User: The target is the bacterial divalent-cation tolerance protein CutA: MTGQENKLLLIYTTLESVEDAKSVGRALVESKLAACVNILPAMTAIYEWQGELQEAGEVVMLIKTRKGCLDEALARAKEMHPYDTPALLVIEPSEVDRDFAAWIVEQTSAP

The starting design is a 75-residue minibinder: PGPINWPKYIRYLMEEIADLKRQLAASTDGAERRELTEQLEMHIRMLKRALARAKAEGVITDAEARAVLIEVANQ

The two are predicted to dock like this:
Amino acid sequence: MTGQENKLLLIYTTLESVEDAKSVGRALVESKLAACVNILPAMTAIYEWQGELQEAGEVVMLIKTRKGCLDEALARAKEMHPYDTPALLVIEPSEVDRDFAAWIVEQTSAP
Amino acid sequence: PGPINWPKYIRYLMEEIADLKRQLAASTDGAERRELTEQLEMHIRMLKRALARAKAEGVITDAEARAVLIEVANQ
């Protein structure tokens, strides 16, 4: 079922710094587990920790990959992630431009 | 957000530095060498910051932090 394995998916994660995101993102792209990553260098996280409201600057990274790479991409992202329990969410686009989807498949396939 | 797993993170940074040094030793292309050098320098900075923070949090000792830097220097 190669068509289902070629379905484009996004992995959403957050990191402490742009440098961390570059390190993880570069490794994923070099291993062809992701076609590309987008690093959004400024995000404000608001959350409760040990009974106190926290506000911290973080980085968002969007990892563009395909279904066939997903399990391995998640496992590798988790291994490389500084956080003990990182946010790793899979987002499924309802529709994707055909040419872009083809590019994603090409970038996540062995030569 | 969340707590950093310092042993995992430090081990990852050490492994990445070792891999970058291996890639740099094998590289003869000028542009590739510049890119690898930038990545290596970035990861060394990340490691030094991680060691300082892990020490400040009591996860590692000063001796352990120095041992990591010596090991990385000898790669």

How does it sit?

Expert: The structures and binding effects here are all computed, so however plausible, they remain unmeasured. The binder's opening loop lies against target Tyr47, Trp49, Glu58 and the loop from Pro82 to Asp84. Its first helix brings Lys8, Tyr9 and Tyr12 to target Asp20, Ser23 and the stretch around Met80. Its second helix follows the target helix bearing Glu19, Ser23 and Arg26.

User: Suppose Tyr9Phe and Gln39Arg go into the binder. What happens to binding?

Expert: It is predicted to improve. In the first helix, Phe9 gives up tyrosine's hydrogen bond to target Asp20 but still rests against Asp20 and Pro82. In the second, Arg39 keeps glutamine's contact with target Arg26, despite their like charges, and adds a salt bridge to target Glu30. That bridge may help, though neither mutation is tested alone. This mutant becomes the running best.

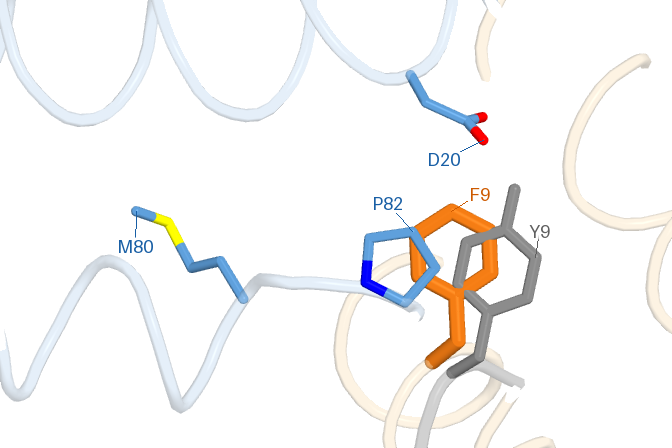
Tyr9Phe beside target Asp20, Met80 and Pro82, with the old side chain gray, the new one orange and target residues blue. In every panel, a dashed line is a polar contact in that particular model; the description keeps to bonds found in a majority of the models.

User: Are Pro3Arg and Asn5Ile harmful or helpful to the complex?

Expert: Very harmful, by prediction, with no reliable pose. In the binder's loop, Pro3 lies against target Trp49, while Asn5 hydrogen-bonds to target Asp84 and the backbone of Pro82. Losing proline's rigidity or asparagine's polar amide could unsettle this loop.

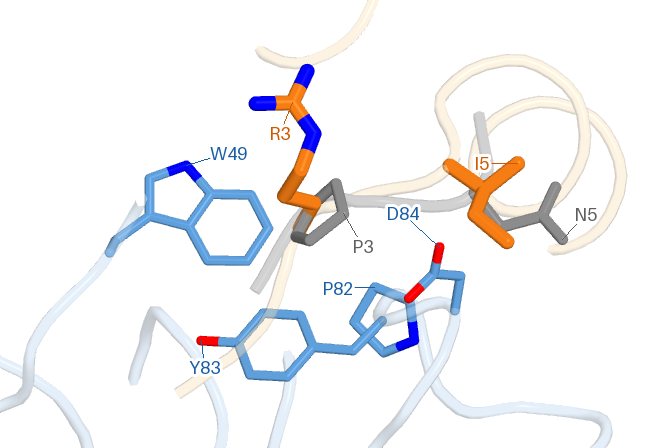
Asn5Ile and Pro3Arg with target Trp49, Pro82, Tyr83 and Asp84.

User: Relative to the running best, is Tyr12His tighter or looser?

Expert: Looser, in the model. Binder Tyr12 hydrogen-bonds to target Ser23 and leans on Met80. The shorter histidine keeps Met80 but trades Ser23 for the backbone of target Glu79, and binder Phe9 loses touch with target Asp20. Those losses may explain the decline.

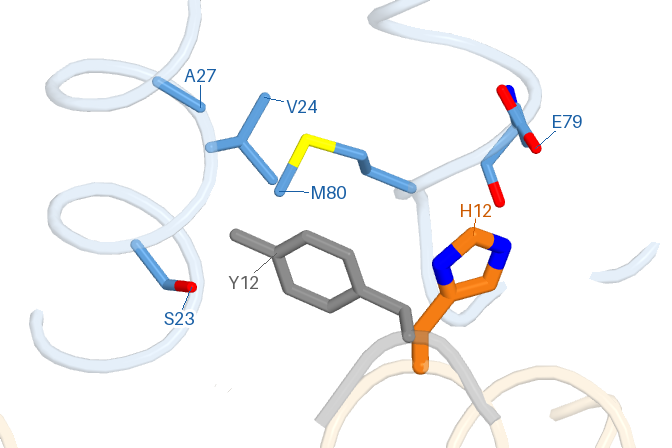
Tyr12His among target Ser23, Val24, Ala27, Glu79 and Met80.

User: Would a mutant with Asn5Trp and Arg39His be preferred over the running best?

Expert: No, the running best is predicted to bind far better, and the mutant has no dependable placement. Tryptophan is bulky for Asn5's site beside target Asp84, and a mostly neutral histidine is a poor substitute in Arg39's salt bridge to target Glu30. Either could be responsible.

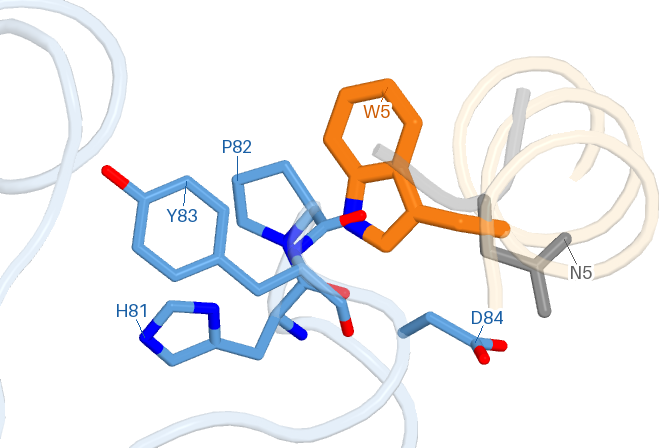
Asn5Trp near target His81, Pro82, Tyr83 and Asp84, with the mutant overlaid on the earlier design's pose.

User: Claim: Tyr12His with Glu15Arg beats the running best. Agree or disagree?

Expert: Agree, it is predicted to bind better. Glu15, in the first helix, has no lasting target contact, whereas Arg15 forms a salt bridge with target Glu79. His12 now holds both target Ser23 and Met80, as tyrosine does. Since histidine alone fares worse, Arg15 appears to supply the gain, perhaps also freeing His12 to face Ser23. Both mutations join the running best.

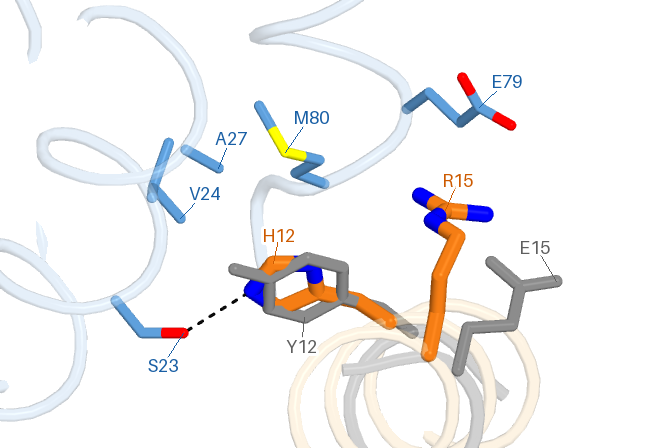
Tyr12His and Glu15Arg with target Ser23, Val24, Ala27, Glu79 and Met80.

User: What happens if the binder takes Asp19Asn?

Expert: Binding likely improves. Asp19, in the first helix, puts a negative charge near target Glu30. Asparagine is similar in size but neutral, and only grazes Glu30, so the benefit probably comes from relieving repulsion. It is carried into the running best.

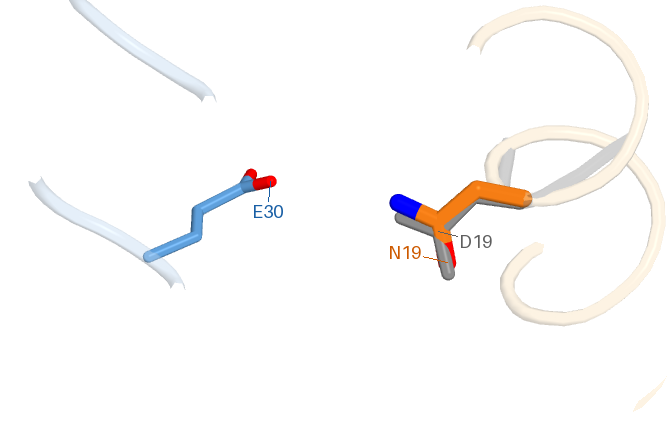
Asp19Asn beside target Glu30.

User: Do Phe9Trp and Glu16Asp help or harm?

Expert: They do substantial harm in the prediction. Trp9 keeps phenylalanine's contacts with target Asp20 and Pro82 and adds Val24. Binder Glu16 sits near the like charge of target Glu30, whereas Asp16 hydrogen-bonds to target Ser23. These apparent gains don't explain the result, though tryptophan may crowd its site and aspartate generally suits helices less well.

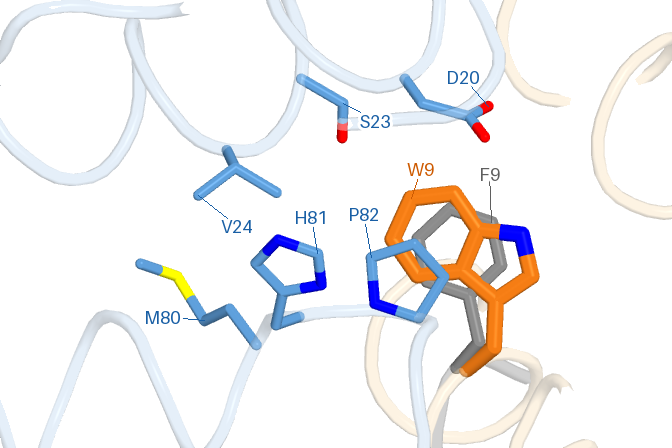
Phe9Trp among target Asp20, Ser23, Val24, Met80, His81 and Pro82.

User: Is the mutant with Lys8Gln and Glu16Pro tighter or looser?

Expert: Much looser by prediction, with no trustworthy pose. Binder Lys8 donates hydrogen bonds to the backbone of target Lys78, His81 and Tyr83, an arrangement the shorter, neutral glutamine is unlikely to reproduce. Proline removes the charge near target Glu30 but may distort the first helix, so the blame can't be divided.

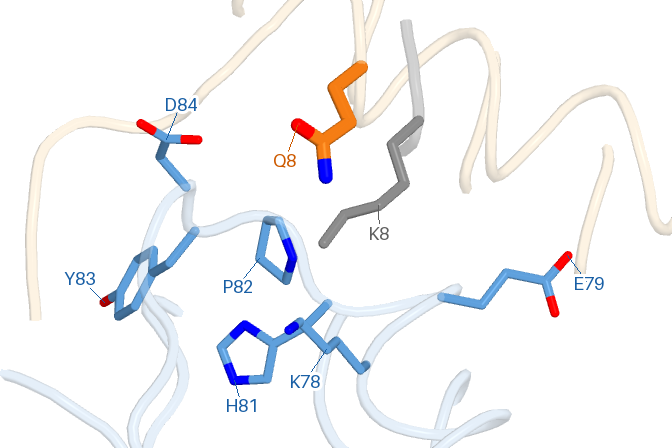
Lys8Gln with target Lys78, Glu79, His81, Pro82, Tyr83 and Asp84.

User: Would Glu35Tyr with Met42Ile be preferable to the running best?

Expert: No, its predicted binding is far weaker and its position uncertain. In the second helix, Glu35 forms a salt bridge with target Arg26, and Met42 lies against target Glu19. Tyrosine lacks the charge for the first role, and branched isoleucine may lack the reach for the second.

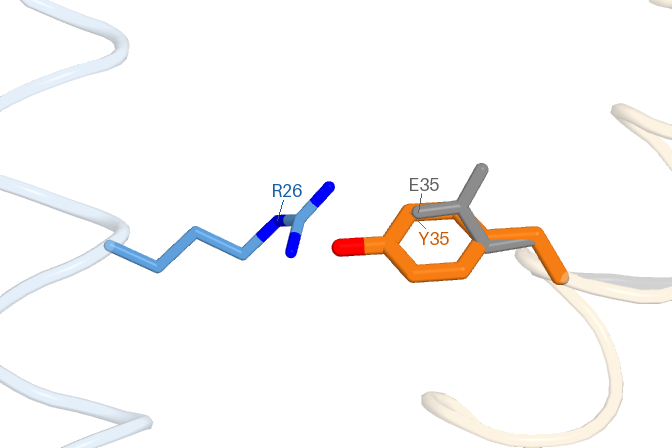
Glu35Tyr near target Arg26, with the mutant superimposed on the earlier design's pose.

User: Claim: Lys8Leu with Arg49His makes a better binder. Agreed?

Expert: Disagree; the model has it binding far worse, in a different pose. Leu8 loses lysine's hydrogen bonds to the target backbone and only brushes target Asp84. In the second helix, His49 exchanges arginine's salt bridge to target Glu19 for hydrogen bonds to target Asp20 and Ser23, which apparently don't compensate.

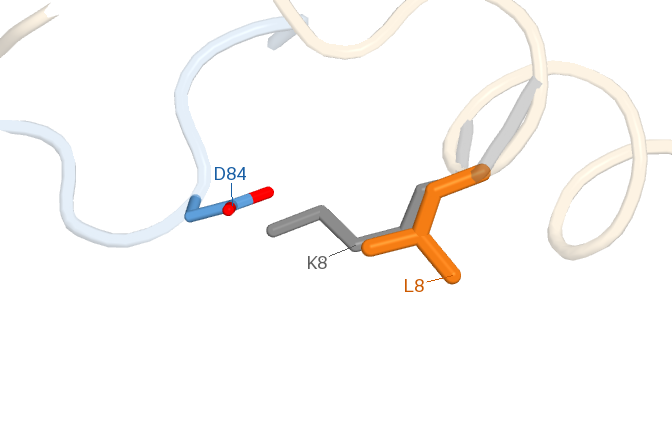
Lys8Leu near target Asp84, with the earlier binder overlaid on the mutant's pose.

User: Suppose Lys8Ile and Phe9Tyr are introduced. What then?

Expert: Binding probably weakens sharply, and no convincing pose emerges. Tyr9 already fits against target Asp20 and Pro82 in the starting design, so suspicion falls mainly on Ile8, whose side chain cannot hydrogen-bond to the target backbone as lysine's does.

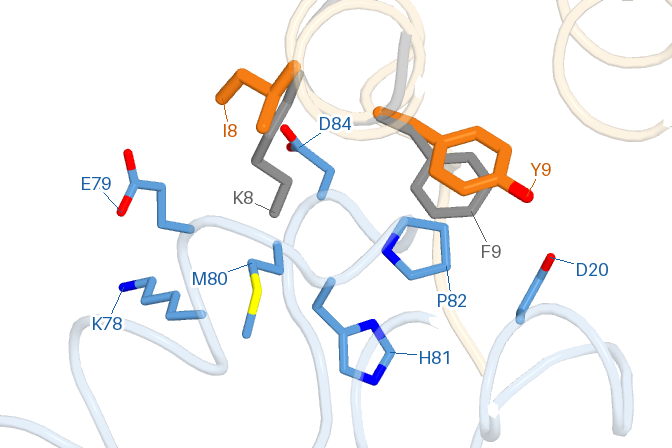
Phe9Tyr and Lys8Ile with target Asp20, Lys78, Glu79, Met80, His81, Pro82 and Asp84, the mutant overlaid on the earlier design's pose.

User: Are Asn5Gln and Arg15Lys helpful or harmful?

Expert: Strongly harmful, as modelled. Gln5 preserves asparagine's contacts with target Pro82 and Asp84. Lys15, although still positive, loses arginine's salt bridge to target Glu79, and a new bridge from binder Arg45 to target Glu19 doesn't rescue the mutant. Arginine's reach may matter here, though the longer Gln5 could carry a hidden cost.

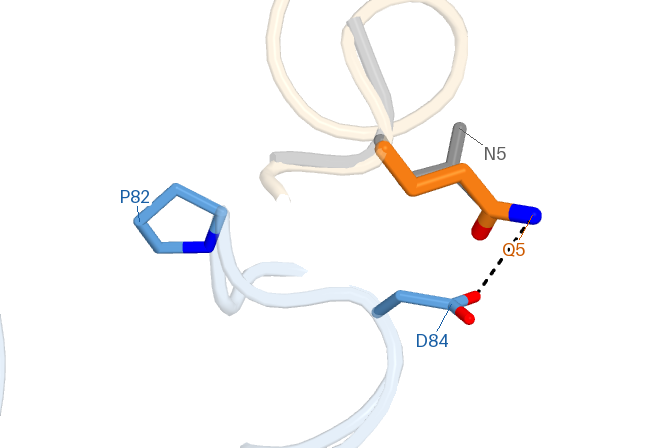
Asn5Gln beside target Pro82 and Asp84.

User: Does Ile4Phe with Glu16Arg give a tighter or a looser binder?

Expert: A far looser one is predicted, without a settled pose. Ile4, in the binder's loop, nestles against target Pro82 and Tyr83, where a phenyl ring may not fit. Arg16 might seem a better neighbor for target Glu30 than glutamate, but its effect can't be separated from that of Phe4.

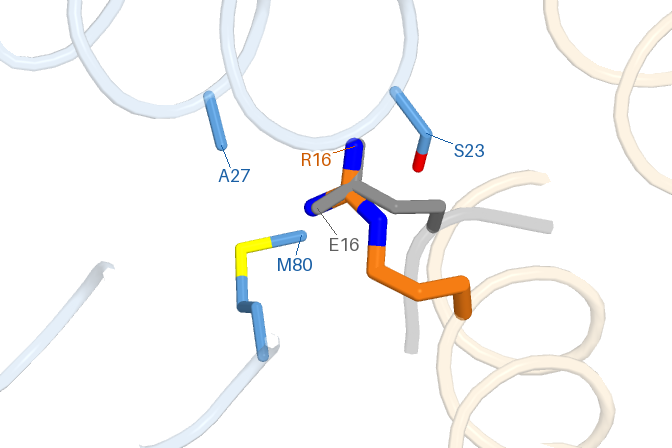
Glu16Arg near target Ser23, Ala27 and Met80.

User: Would you favor Pro1Met with Glu35Arg over the running best?

Expert: No, the running best is expected to bind much better. At the binder's tip, Met1 keeps proline's contacts with target Tyr47 and Glu58. Arg35 loses glutamate's salt bridge to target Arg26 and finds no stable partner, making the charge reversal the likelier cause.

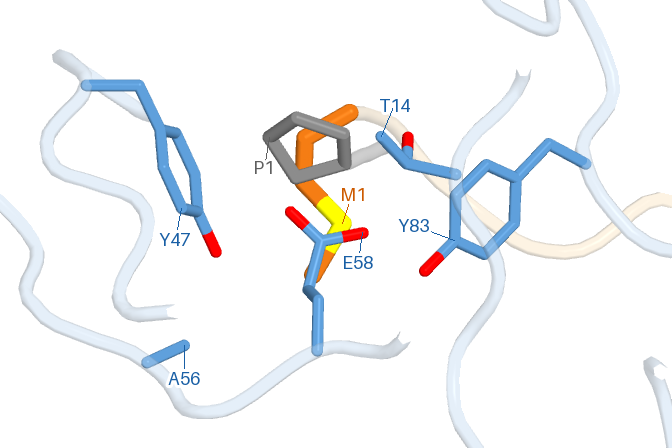
Pro1Met among target Thr14, Tyr47, Ala56, Glu58 and Tyr83.

User: Claim: Ile4Phe with Phe9Met improves on the running best. Agree or disagree?

Expert: Disagree; predicted binding is far worse, with no credible pose. Binder Ile4 and Phe9 both press on target Pro82, so swapping in a bulkier ring and a flexible chain may spoil that shared fit. Both mutants carrying Phe4 fare badly, but neither isolates it.

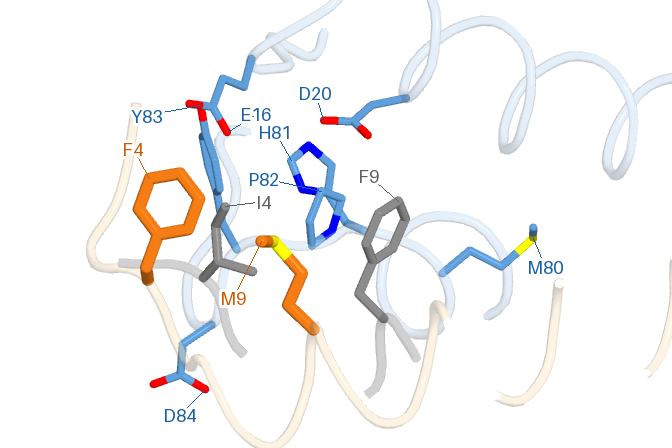
Ile4Phe and Phe9Met with target Glu16, Asp20, Met80, His81, Pro82, Tyr83 and Asp84.

User: What would His43Thr do to binding?

Expert: It would probably weaken it greatly. His43, in the second helix, touches and hydrogen-bonds to target Ser23, while the shorter threonine makes no lasting contact. Binder Glu35 also loses target Arg26, and binder Met42 loses target Glu19, suggesting that His43 helps seat the whole helix.

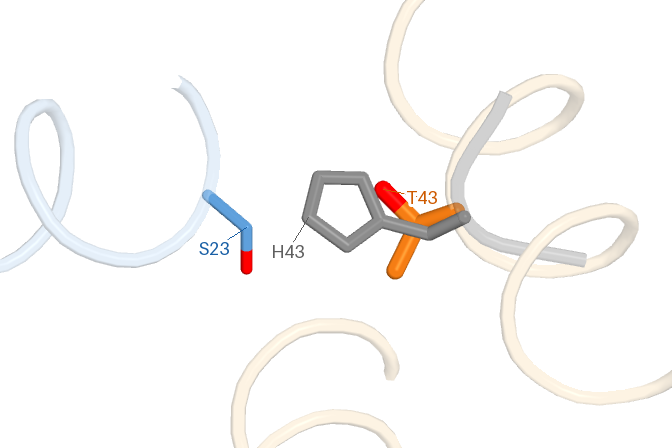
His43Thr beside target Ser23.

User: Which design comes out best overall?

Expert: The one carrying Tyr9Phe, Tyr12His, Glu15Arg, Asp19Asn and Gln39Arg. It is predicted to bind far better than the start, with a confidently modelled interface.

Its sequence is: PGPINWPKFIRHLMREIANLKRQLAASTDGAERRELTERLEMHIRMLKRALARAKAEGVITDAEARAVLIEVANQ

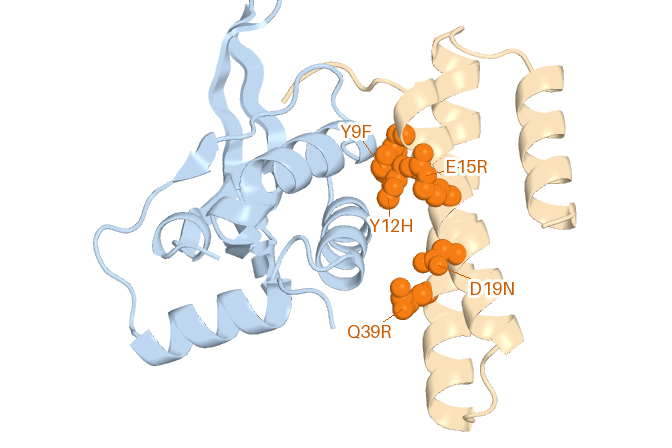
The final complex, with the target pale blue, the binder pale orange and side chains that differ from the start as orange spheres.

User: What does this target want from a binder?

Expert: Around the target loop from His81 to Asp84, the predictions favor keeping binder Pro3, Ile4 and Asn5, with Lys8 donating hydrogen bonds to the backbone and a ring such as Phe9 against Pro82. Target Ser23 is well served by binder His43, and by His12 when Arg15 accompanies it.

Around that center, they favor matched charges: binder Arg15 for target Glu79, Arg39 for Glu30, Glu35 for Arg26, and Arg49 for Glu19. A neutral Asn19 suits the neighborhood of target Glu30 better than aspartate.

They disfavor shortening His43 to threonine. They also caution against replacing Lys8 with an uncharged residue, enlarging positions 4, 5 or 9, putting proline in the first helix, swapping Arg15 for lysine or reversing the charge at 35, although those warnings all come from paired mutations and are less certain.